Scientist: The target is a plasmid stabilization system protein from Bacteria.
Target sequence: MPAVVRPTSAACADLLAAHDWYEHQSPGLGKDFVRMADAAFAGITRQPLLFPPVHRGLRRVLLRRFPYAVYYRVDDDAIRVIAVLHTAMDLGRLGER
Starting antibody, heavy-chain and light-chain variable domains, each numbered sequentially: VH: QVQLVQSGGGVVQPGRSLKLSCLASGYSISVYFMNWVKQRPGRGLEWIGRIDPEVDQTHYNQDFKDRFTISRDKSKNTLYLQMNSLRPEDTAVYYCARSQLFLFDDWGQGTLVTVSS VL: DIQMTQSPSTLSASVGDRVTITCKASENVDIFFSWYQQKPGKAPKLLIYGARYKDTGVPSRFSGSGSGTDFTLTISSLQPDDFATYYCGQLYSTPFTFGQGTKVEVK

A model of the two together, with the target as the first chain:
């Protein structure tokens, strides 16, 4: 099993967008969001197959404290994070990733 | 207020061992990846490794893996670096640091280790 | 390993100058990039994370830009407190690596 989590450029943009939004709500909240995302990435690395697929081989893990989910797939050479999206968002957006 | 306070340095002879300590206050070390970083004069910063917040899984820079061991005592909120078979090139200031996805945001004050005959 | 190369290694400047430091990664590190300030006898201090976000308490004269492989730290008007050594660092891939440092010194 791959041990390295590699976010796509789109997932990185998702992280920055969420960070910016939370930091604007309250100073320091963006860093708190990043900490929860980091914890999620670490959990994915430990047990990449723990959560069942939700769509076409993509798996999902929820962030603590924040209504966001990390969407990823397990490839032969890496665990690829495809998106970090608000849980209320339409999963159809994943089709373009 | 968050703080990392380091101890355990000193002057030692080549081939000896030394254990560095890093005490955290204001937060639990079981919540963050904790790291060690080496700085020799004029050589910049060199990452040694880190320990996982939830389990005692460690990740090392291969240059240090065979001689250096990272550990922690959660009950004392303390991170450790065990340094074995010390060489003169290990002479440096050693920092503990807390990390997250993009950053090292809390650094200890540094501990000088001098390895000389 | 991802190599981080800073430019210049040493920079002589006067109070009030605009200072620009660059850092180039040997591989794409996207936004997993940060800048640190270190004064003699002190630990490094985080300045910029995610390539462009100032840490709490960092003066507005500091700014970061770039993504991927090319990154820039700018000090818009150098102050006496800013004479220090600056390091870039990547946390994209282990081993995490730092640039060799840029010493900003009095002209």
């Amino acid at each position: 099993m791959p041990a390295v989590v590699r976010p796509t450029s789109a997932a990185c943009a998702d992280l920055l967008a969420a960070h910016d939004w939370y930091e604007h709500q309250s100073p320091g909240l963006g860093k708190d969001f990043v900490r929860m995302a980091d914890a999620a990435f670490a959990g994915i690395t430990r047990q990449p197959l723990l959560f069942p697929p939700v769509h076409r081989g993509l798996r999902r893990v929820l962030l603590r404290r924040f209504p966001y989910a990390v969407y990823y797939r397990v490839d032969d050479d890496a665990i690829r994070v495809i998106a970090v999206l608000h849980t209320a968002m339409d999963l159809g957006r994943l089709g373009e990733r | 207020q968050v703080q990392l306070v380091q101890s355990g340095g000193g002057v030692v002879q080549p081939g000896r061992s030394l254990k560095l300590s890093c005490l955290a206050s204001g937060y639990s070390i079981s919540v963050y990846f904790m790291n060690w970083v080496k700085q020799r004069p004029g050589r910049g910063l060199e990452w040694i490794g880190r320990i996982d917040p939830e389990v005692d899984q460690t990740h090392y820079n291969q240059d240090f893996k065979d001689r250096f061991t990272i550990s922690r005592d959660k009950s004392k909120n303390t991170l450790y670096l065990q340094m074995n078979s010390l060489r003169p090139e290990d002479t440096a200031v050693y920092y503990c640091a807390r990390s997250q996805l993009f950053l090292f945001d809390d650094w200890g004050q540094g501990t000088l280790v001098t390895v000389s005959s | 390993d991802i190599q981080m190369t800073q430019s210049p290694s040493t920079l002589s400047a006067s109070v009030g100058d605009r200072v620009t430091i660059t850092c180039k990664a040997s591989e794409n590190v996207d936004i997993f990039f940060s800048w640190y300030q270190q004064k003699p006898g002190k630990a490094p201090k985080l300045l910029i994370y995610g390539a462009r976000y100032k840490d709490t308490g960092v003066p507005s004269r500091f700014s970061g830009s770039g993504s991927g492989t090319d990154f820039t730290l700018t000090i818009s008007s150098l102050q006496p407190d800013d004479f220090a050594t600056y390091y870039c660092g990547q946390l994209y891939s282990t081993p995490f690596t730092f640039g060799q440092g840029t010493k900003v010194e009095v002209k």
Every structure here is modelled, and every verdict on binding comes from a predicted interface score, not a measurement. The first design pairs two heavy-chain changes, Tyr32Gly in CDR-H1 and Asp52Thr in CDR-H2. How does it fare?

Colleague: It is predicted to bind more weakly than the starting antibody, which stays the incumbent. Heavy-chain Tyr32 packs on target Arg35, and heavy-chain Asp52 forms a salt bridge with target Arg46. Gly32 and Thr52 make no lasting contact. Heavy-chain Glu54 and Asp105 also lose their salt bridges, to target Arg46 and Lys31. Lost negative charge beside basic residues probably hurts, but the pair can't be separated.

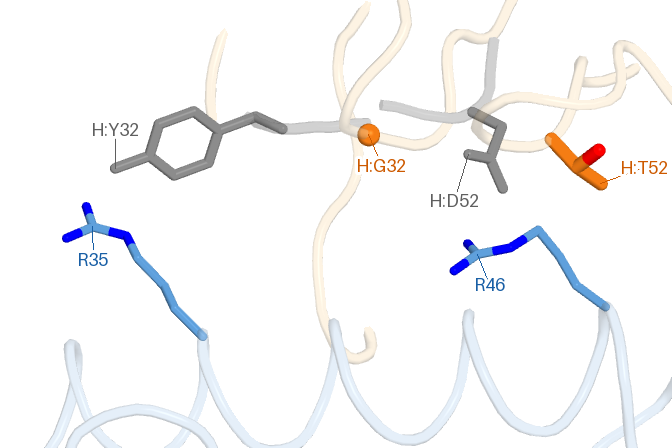
Heavy-chain Tyr32Gly and Asp52Thr, with the old side chains in gray, the new ones in orange and target Arg35 and Arg46 in blue. The close-ups each come from a single predicted structure, whose polar contacts are dashed; a bond that most other predictions lack is treated as absent in the text.

Scientist: The next design joins heavy-chain Tyr32Lys with light-chain Tyr49Phe, a framework position beside CDR-L2.

Colleague: It is inferior by the score, and by a wide margin, so the incumbent stands. Before the changes, heavy-chain Tyr32 packs on target Arg35, while light-chain Tyr49 hydrogen-bonds to target His19 and packs on His19 and Lys31. The model doesn't place either new side chain reliably, so its contacts can't be read. Lysine near Arg35 would set like charges together, and phenylalanine lacks tyrosine's hydroxyl; either could contribute.

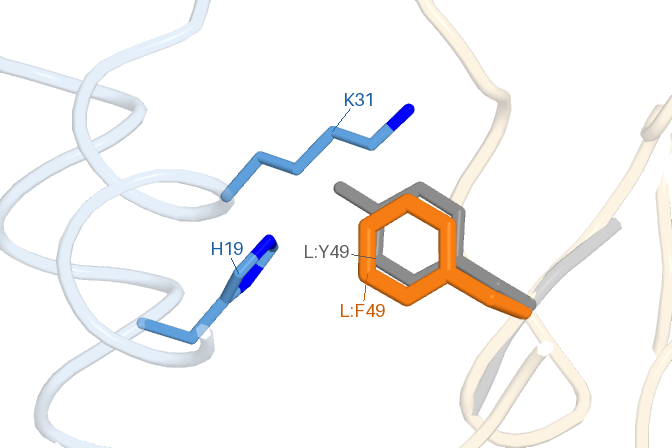
Light-chain Tyr49Phe near target His19 and Lys31.

Scientist: Now heavy-chain Glu54Leu in CDR-H2, together with light-chain Tyr92Trp in CDR-L3.

Colleague: This design is expected to be a much stronger binder, and it becomes the incumbent. Glu54 both packs on target Arg46 and pairs with its charge; Leu54 keeps only the packing, while neighboring heavy-chain Asp52 still holds the salt bridge. On the light chain, Tyr92 has no steady contact, but Trp92 covers target Arg6 and Pro7. Heavy-chain Gln100 also gains a hydrogen bond to the backbone of target Arg35. The larger aromatic surface of Trp92 may help, though the two changes arrive together and share the credit.

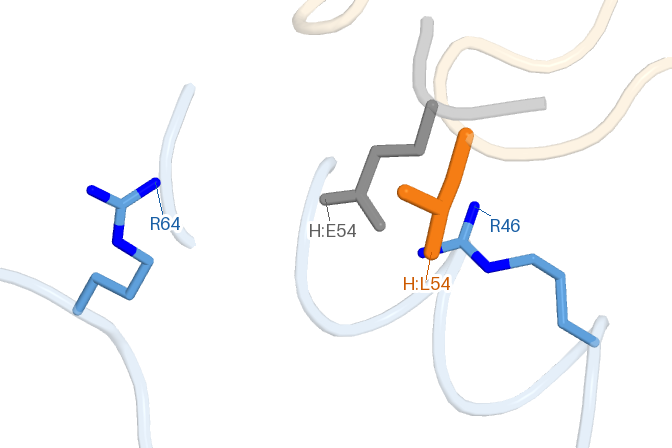
Heavy-chain Glu54Leu near target Arg46 and Arg64.

Scientist: On that incumbent, two CDR-H3 changes: heavy-chain Gln100Ile and Leu103Tyr.

Colleague: They are predicted to be neutral as a pair, and the incumbent is kept. Gln100 loses its hydrogen bond to the backbone of target Arg35, but Ile100 packs on target Val34, Arg35 and Asp38. Tyr103 packs on target Lys31, which Leu103 only grazes. Meanwhile, heavy-chain Asp105 loses its salt bridge with Lys31. Added packing may offset the lost polar contacts.

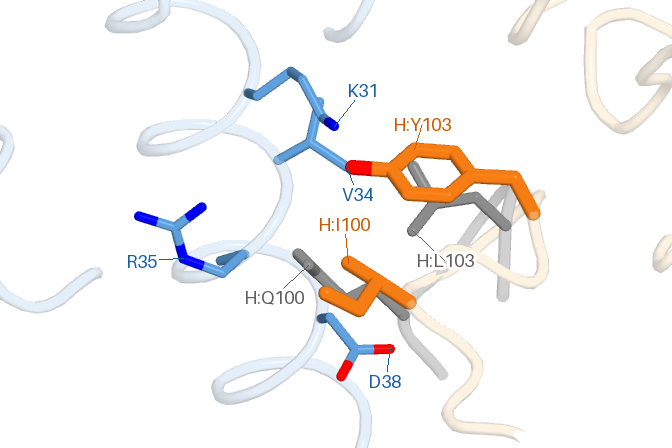
Heavy-chain Gln100Ile and Leu103Tyr near target Lys31, Val34, Arg35 and Asp38.

Scientist: Next, heavy-chain Leu54Asn with light-chain Asp30Asn, the latter in CDR-L1.

Colleague: The score puts this design below the incumbent, which remains. Heavy-chain Leu54 packs on target Arg46, whereas Asn54 holds nothing steadily. Light-chain residue 30 packs on target Cys12 as either aspartate or asparagine. The lost contact at 54 is the likelier cause, but this design alone doesn't prove it.

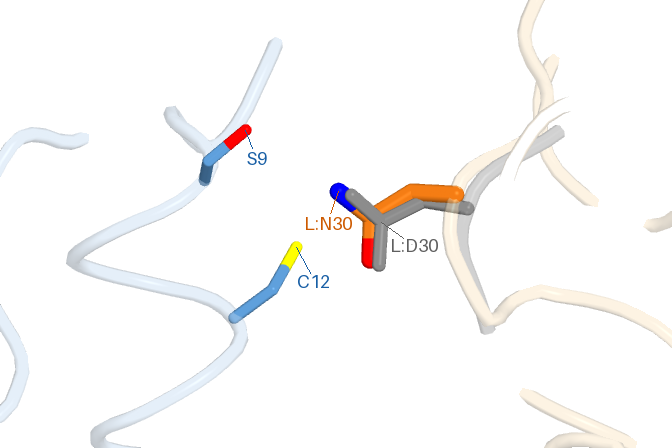
Light-chain Asp30Asn near target Ser9 and Cys12.

Scientist: And light-chain Tyr49Ile, by itself?

Colleague: It is predicted to be strongly deleterious, so the incumbent is unchanged. Tyr49 hydrogen-bonds to target His19 and packs on His19 and Lys31; Ile49 keeps only the Lys31 packing. Contacts also go elsewhere: heavy-chain Val55 leaves target Arg46, and heavy-chain Asp105 loses its salt bridge with Lys31. Isoleucine has neither a hydroxyl nor an aromatic ring, which probably explains the lost hold on His19.

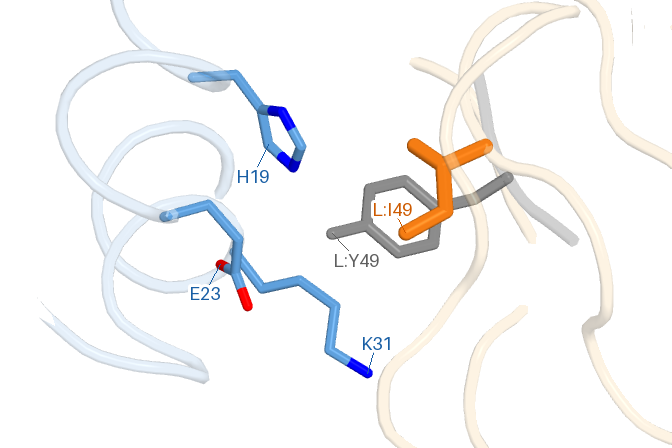
Light-chain Tyr49Ile near target His19, Glu23 and Lys31.

Scientist: Then light-chain Asp30Asn without a partner.

Colleague: It is predicted to be tolerated, with about the same score, and the incumbent carries on. Asp30 and Asn30 both pack on target Cys12. Aspartate's charge has no partner here, so losing it plausibly costs little. That also clarifies the earlier pair: its predicted loss points to heavy-chain Leu54Asn.

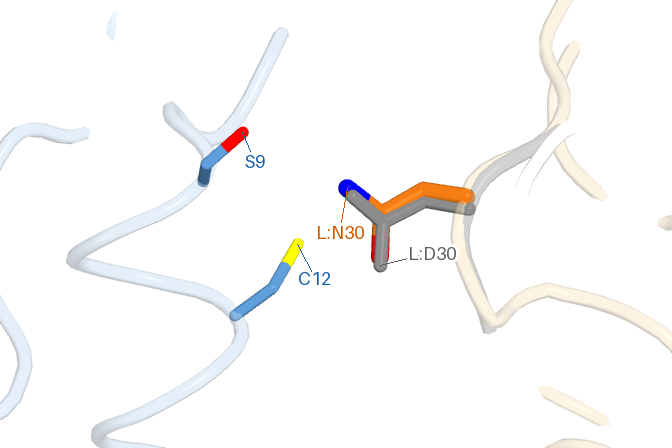
Light-chain Asp30Asn near target Ser9 and Cys12.

Scientist: What of heavy-chain Leu54Pro combined with light-chain Asp30Glu?

Colleague: It is expected to be a far weaker binder, and the incumbent holds. Pro54 still packs on target Arg46, as Leu54 does, and Glu30 even adds a hydrogen bond and packing to target Ser9 while staying on Cys12. But heavy-chain Asp52 loses its salt bridge with Arg46, and heavy-chain Gln100 its hydrogen bond to the backbone of Arg35. The missing charge pair may matter most; which change causes the trouble stays open.

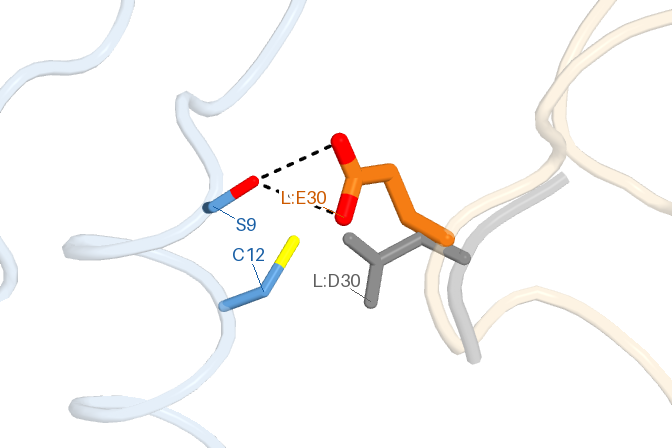
Light-chain Asp30Glu near target Ser9 and Cys12.

Scientist: Heavy-chain Val55Leu, in CDR-H2, with light-chain Asp30Asn again.

Colleague: The prediction is weaker binding, and the incumbent stays. Val55 and Leu55 both pack on target Arg46, and residue 30 stays on target Cys12. Since Asp30Asn is neutral alone, suspicion falls on Val55Leu. The contacts don't show why the longer side chain would be worse.

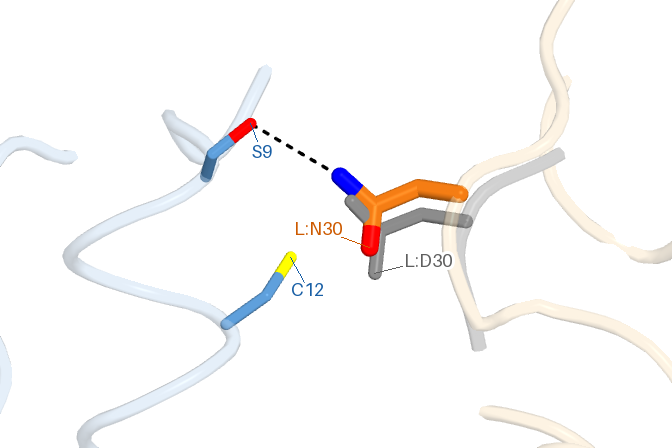
Light-chain Asp30Asn near target Ser9 and Cys12.

Scientist: Light-chain Tyr53Ile, a single change in CDR-L2?

Colleague: It is predicted to be advantageous, and this design becomes the incumbent. Tyr53 packs on target Leu16, His19 and Asp20 and hydrogen-bonds to Asp20. Ile53 keeps only His19, yet heavy-chain Leu101 and Phe102 now also pack on target Leu15. That extra nonpolar packing may outweigh the lost hydrogen bond, though the local contacts alone would not suggest a gain.

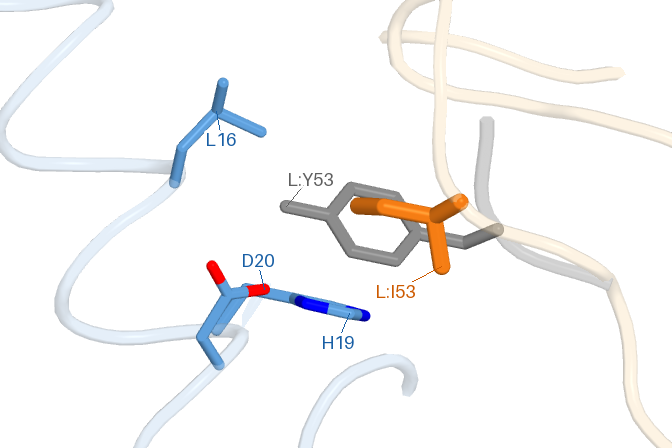
Light-chain Tyr53Ile near target Leu16, His19 and Asp20.

Scientist: With Ile53 in place, heavy-chain Pro53Trp in CDR-H2 and Leu103Glu in CDR-H3.

Colleague: By the score this is far inferior, and the incumbent is retained. Pro53 makes only slight contact with target Arg46, while Trp53 packs on target Ala39 and Ala42. Leu103 packs on target Lys31; Glu103 hardly meets it, despite the opposite charge. Heavy-chain Phe102 also leaves Leu15. The lost nonpolar packing may contribute, but the pair can't be split.

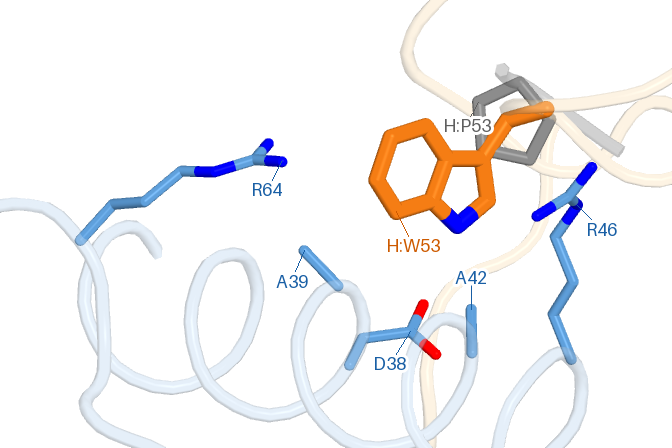
Heavy-chain Pro53Trp near target Asp38, Ala39, Ala42, Arg46 and Arg64.

Scientist: Two neighbors in CDR-L3 come next, light-chain Ser93Asp and Thr94Leu.

Colleague: Tighter binding is predicted, and this design takes over as the incumbent. Ser93 hydrogen-bonds to target Arg6; Asp93 packs on it and forms a salt bridge. Thr94 has no steady contact, whereas Leu94 packs on target Val4. On the heavy chain, Arg50 gains a hydrogen bond to the backbone of target Ala3, and His59 packs on Ala3. Opposite charges at Arg6 and a nonpolar match at Val4 are both sensible reasons, but the credit is shared.

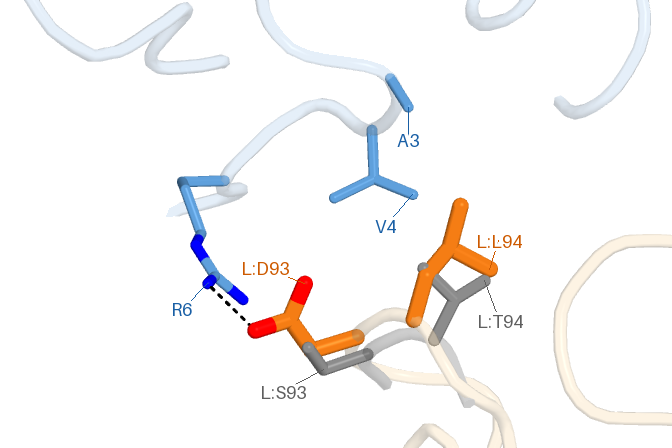
Light-chain Ser93Asp and Thr94Leu near target Ala3, Val4 and Arg6.

Scientist: Heavy-chain Asp52Asn, alone?

Colleague: It is predicted to be severely damaging, so the incumbent remains. Asp52 forms a salt bridge with target Arg46; Asn52 only brushes target Ala42. Heavy-chain Leu54 shifts from Arg46 to Ala42, while Val55 gains packing on Arg46. Asparagine is close to aspartate in size but uncharged, so the lost charge pair is the likely reason.

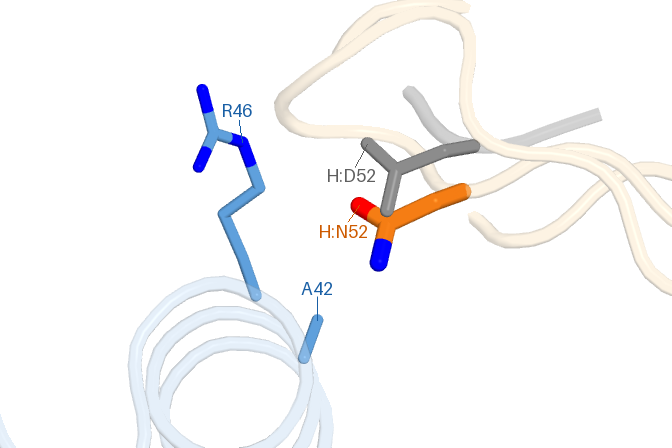
Heavy-chain Asp52Asn near target Ala42 and Arg46.

Scientist: Back to CDR-L2, with light-chain Ile53Leu.

Colleague: No real difference is predicted, and the incumbent is kept. Ile53 packs on target His19; Leu53 packs on both His19 and Leu16. Against that, heavy-chain Gln100 loses its hydrogen bond to the backbone of target Arg35, and light-chain Leu94 leaves target Val4. The two side chains are similar in size and equally nonpolar, which fits the near tie.

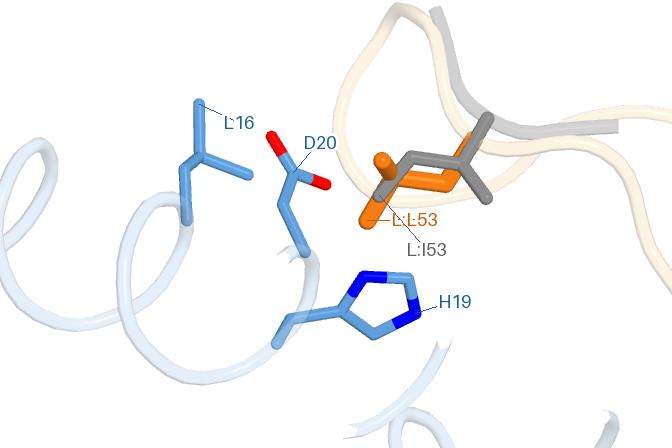
Light-chain Ile53Leu near target Leu16, His19 and Asp20.

Scientist: And heavy-chain Pro53Tyr?

Colleague: It is predicted to be neutral, leaving the incumbent in place. Pro53 makes slight contact with target Arg46; Tyr53 makes equally light contact with target Ala39, Ala42 and Arg46. The larger ring gains no firm hold, which may be why little changes.

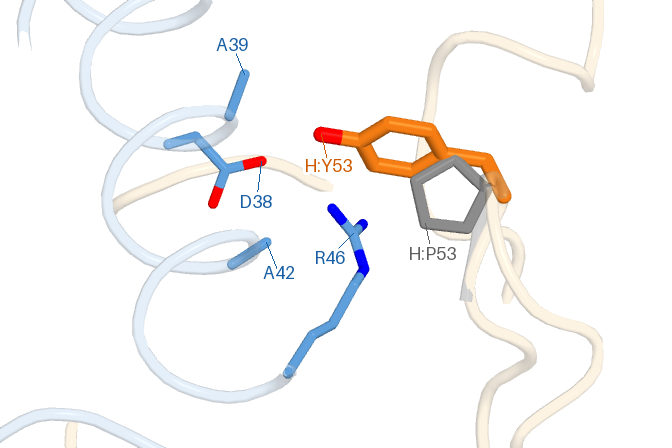
Heavy-chain Pro53Tyr near target Asp38, Ala39, Ala42 and Arg46.

Scientist: Which design finishes on top?

Colleague: The one carrying heavy-chain Glu54Leu and light-chain Tyr92Trp, Tyr53Ile, Ser93Asp and Thr94Leu. It is expected to be a much stronger binder than the starting antibody.
Final heavy and light chains: VH: QVQLVQSGGGVVQPGRSLKLSCLASGYSISVYFMNWVKQRPGRGLEWIGRIDPLVDQTHYNQDFKDRFTISRDKSKNTLYLQMNSLRPEDTAVYYCARSQLFLFDDWGQGTLVTVSS VL: DIQMTQSPSTLSASVGDRVTITCKASENVDIFFSWYQQKPGKAPKLLIYGARIKDTGVPSRFSGSGSGTDFTLTISSLQPDDFATYYCGQLWDLPFTFGQGTKVEVK

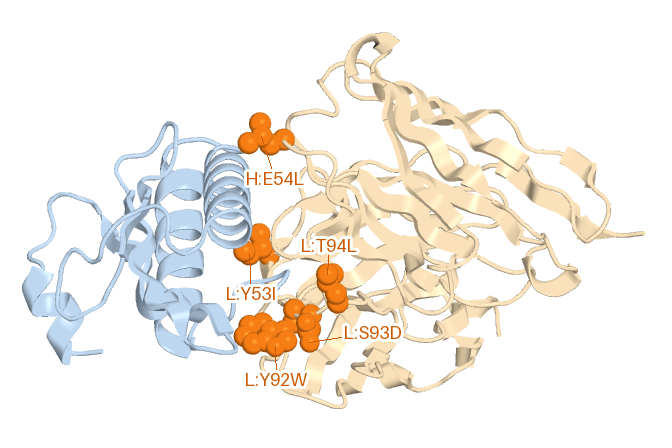
The whole final complex, with the target in pale blue, the antibody in pale orange and the side chains that differ from the start as orange spheres.

Scientist: So what does this target want from a binder?

Colleague: The predictions favor negative charge facing its basic residues. Heavy-chain Asp52 opposite target Arg46 is the clearest case, because even asparagine fails there. Light-chain Asp93 opposite Arg6 fits the same pattern, though it arrives with Leu94.

They also favor nonpolar side chains at certain places. Heavy-chain 54 does best as leucine: asparagine looks worse, and proline fares badly in a pair. Light-chain 53 suits isoleucine or leucine better than tyrosine. Heavy-chain Leu101 and Phe102, never changed, pack on the target's Leu15 and Val34. Light-chain Trp92 on Arg6 and Pro7 looks useful, but its share of the gain is unproven.

Light-chain 49 should stay tyrosine, next to His19 and Lys31: isoleucine is strongly disfavored, and phenylalanine appears only in a poor pair. Heavy-chain 55 seems to prefer valine to leucine.

Some positions are forgiving. Light-chain 30 accepts aspartate or asparagine, and heavy-chain 53 accepts proline or tyrosine.

What to avoid, on these predictions, is giving up the charge at heavy-chain 52 or the tyrosine at light-chain 49. Replacing heavy-chain Tyr32 with glycine or lysine, or Leu103 with glutamate, is also risky, though those changes were only seen in pairs. And a new contact isn't enough by itself: several designs gain one and still score worse.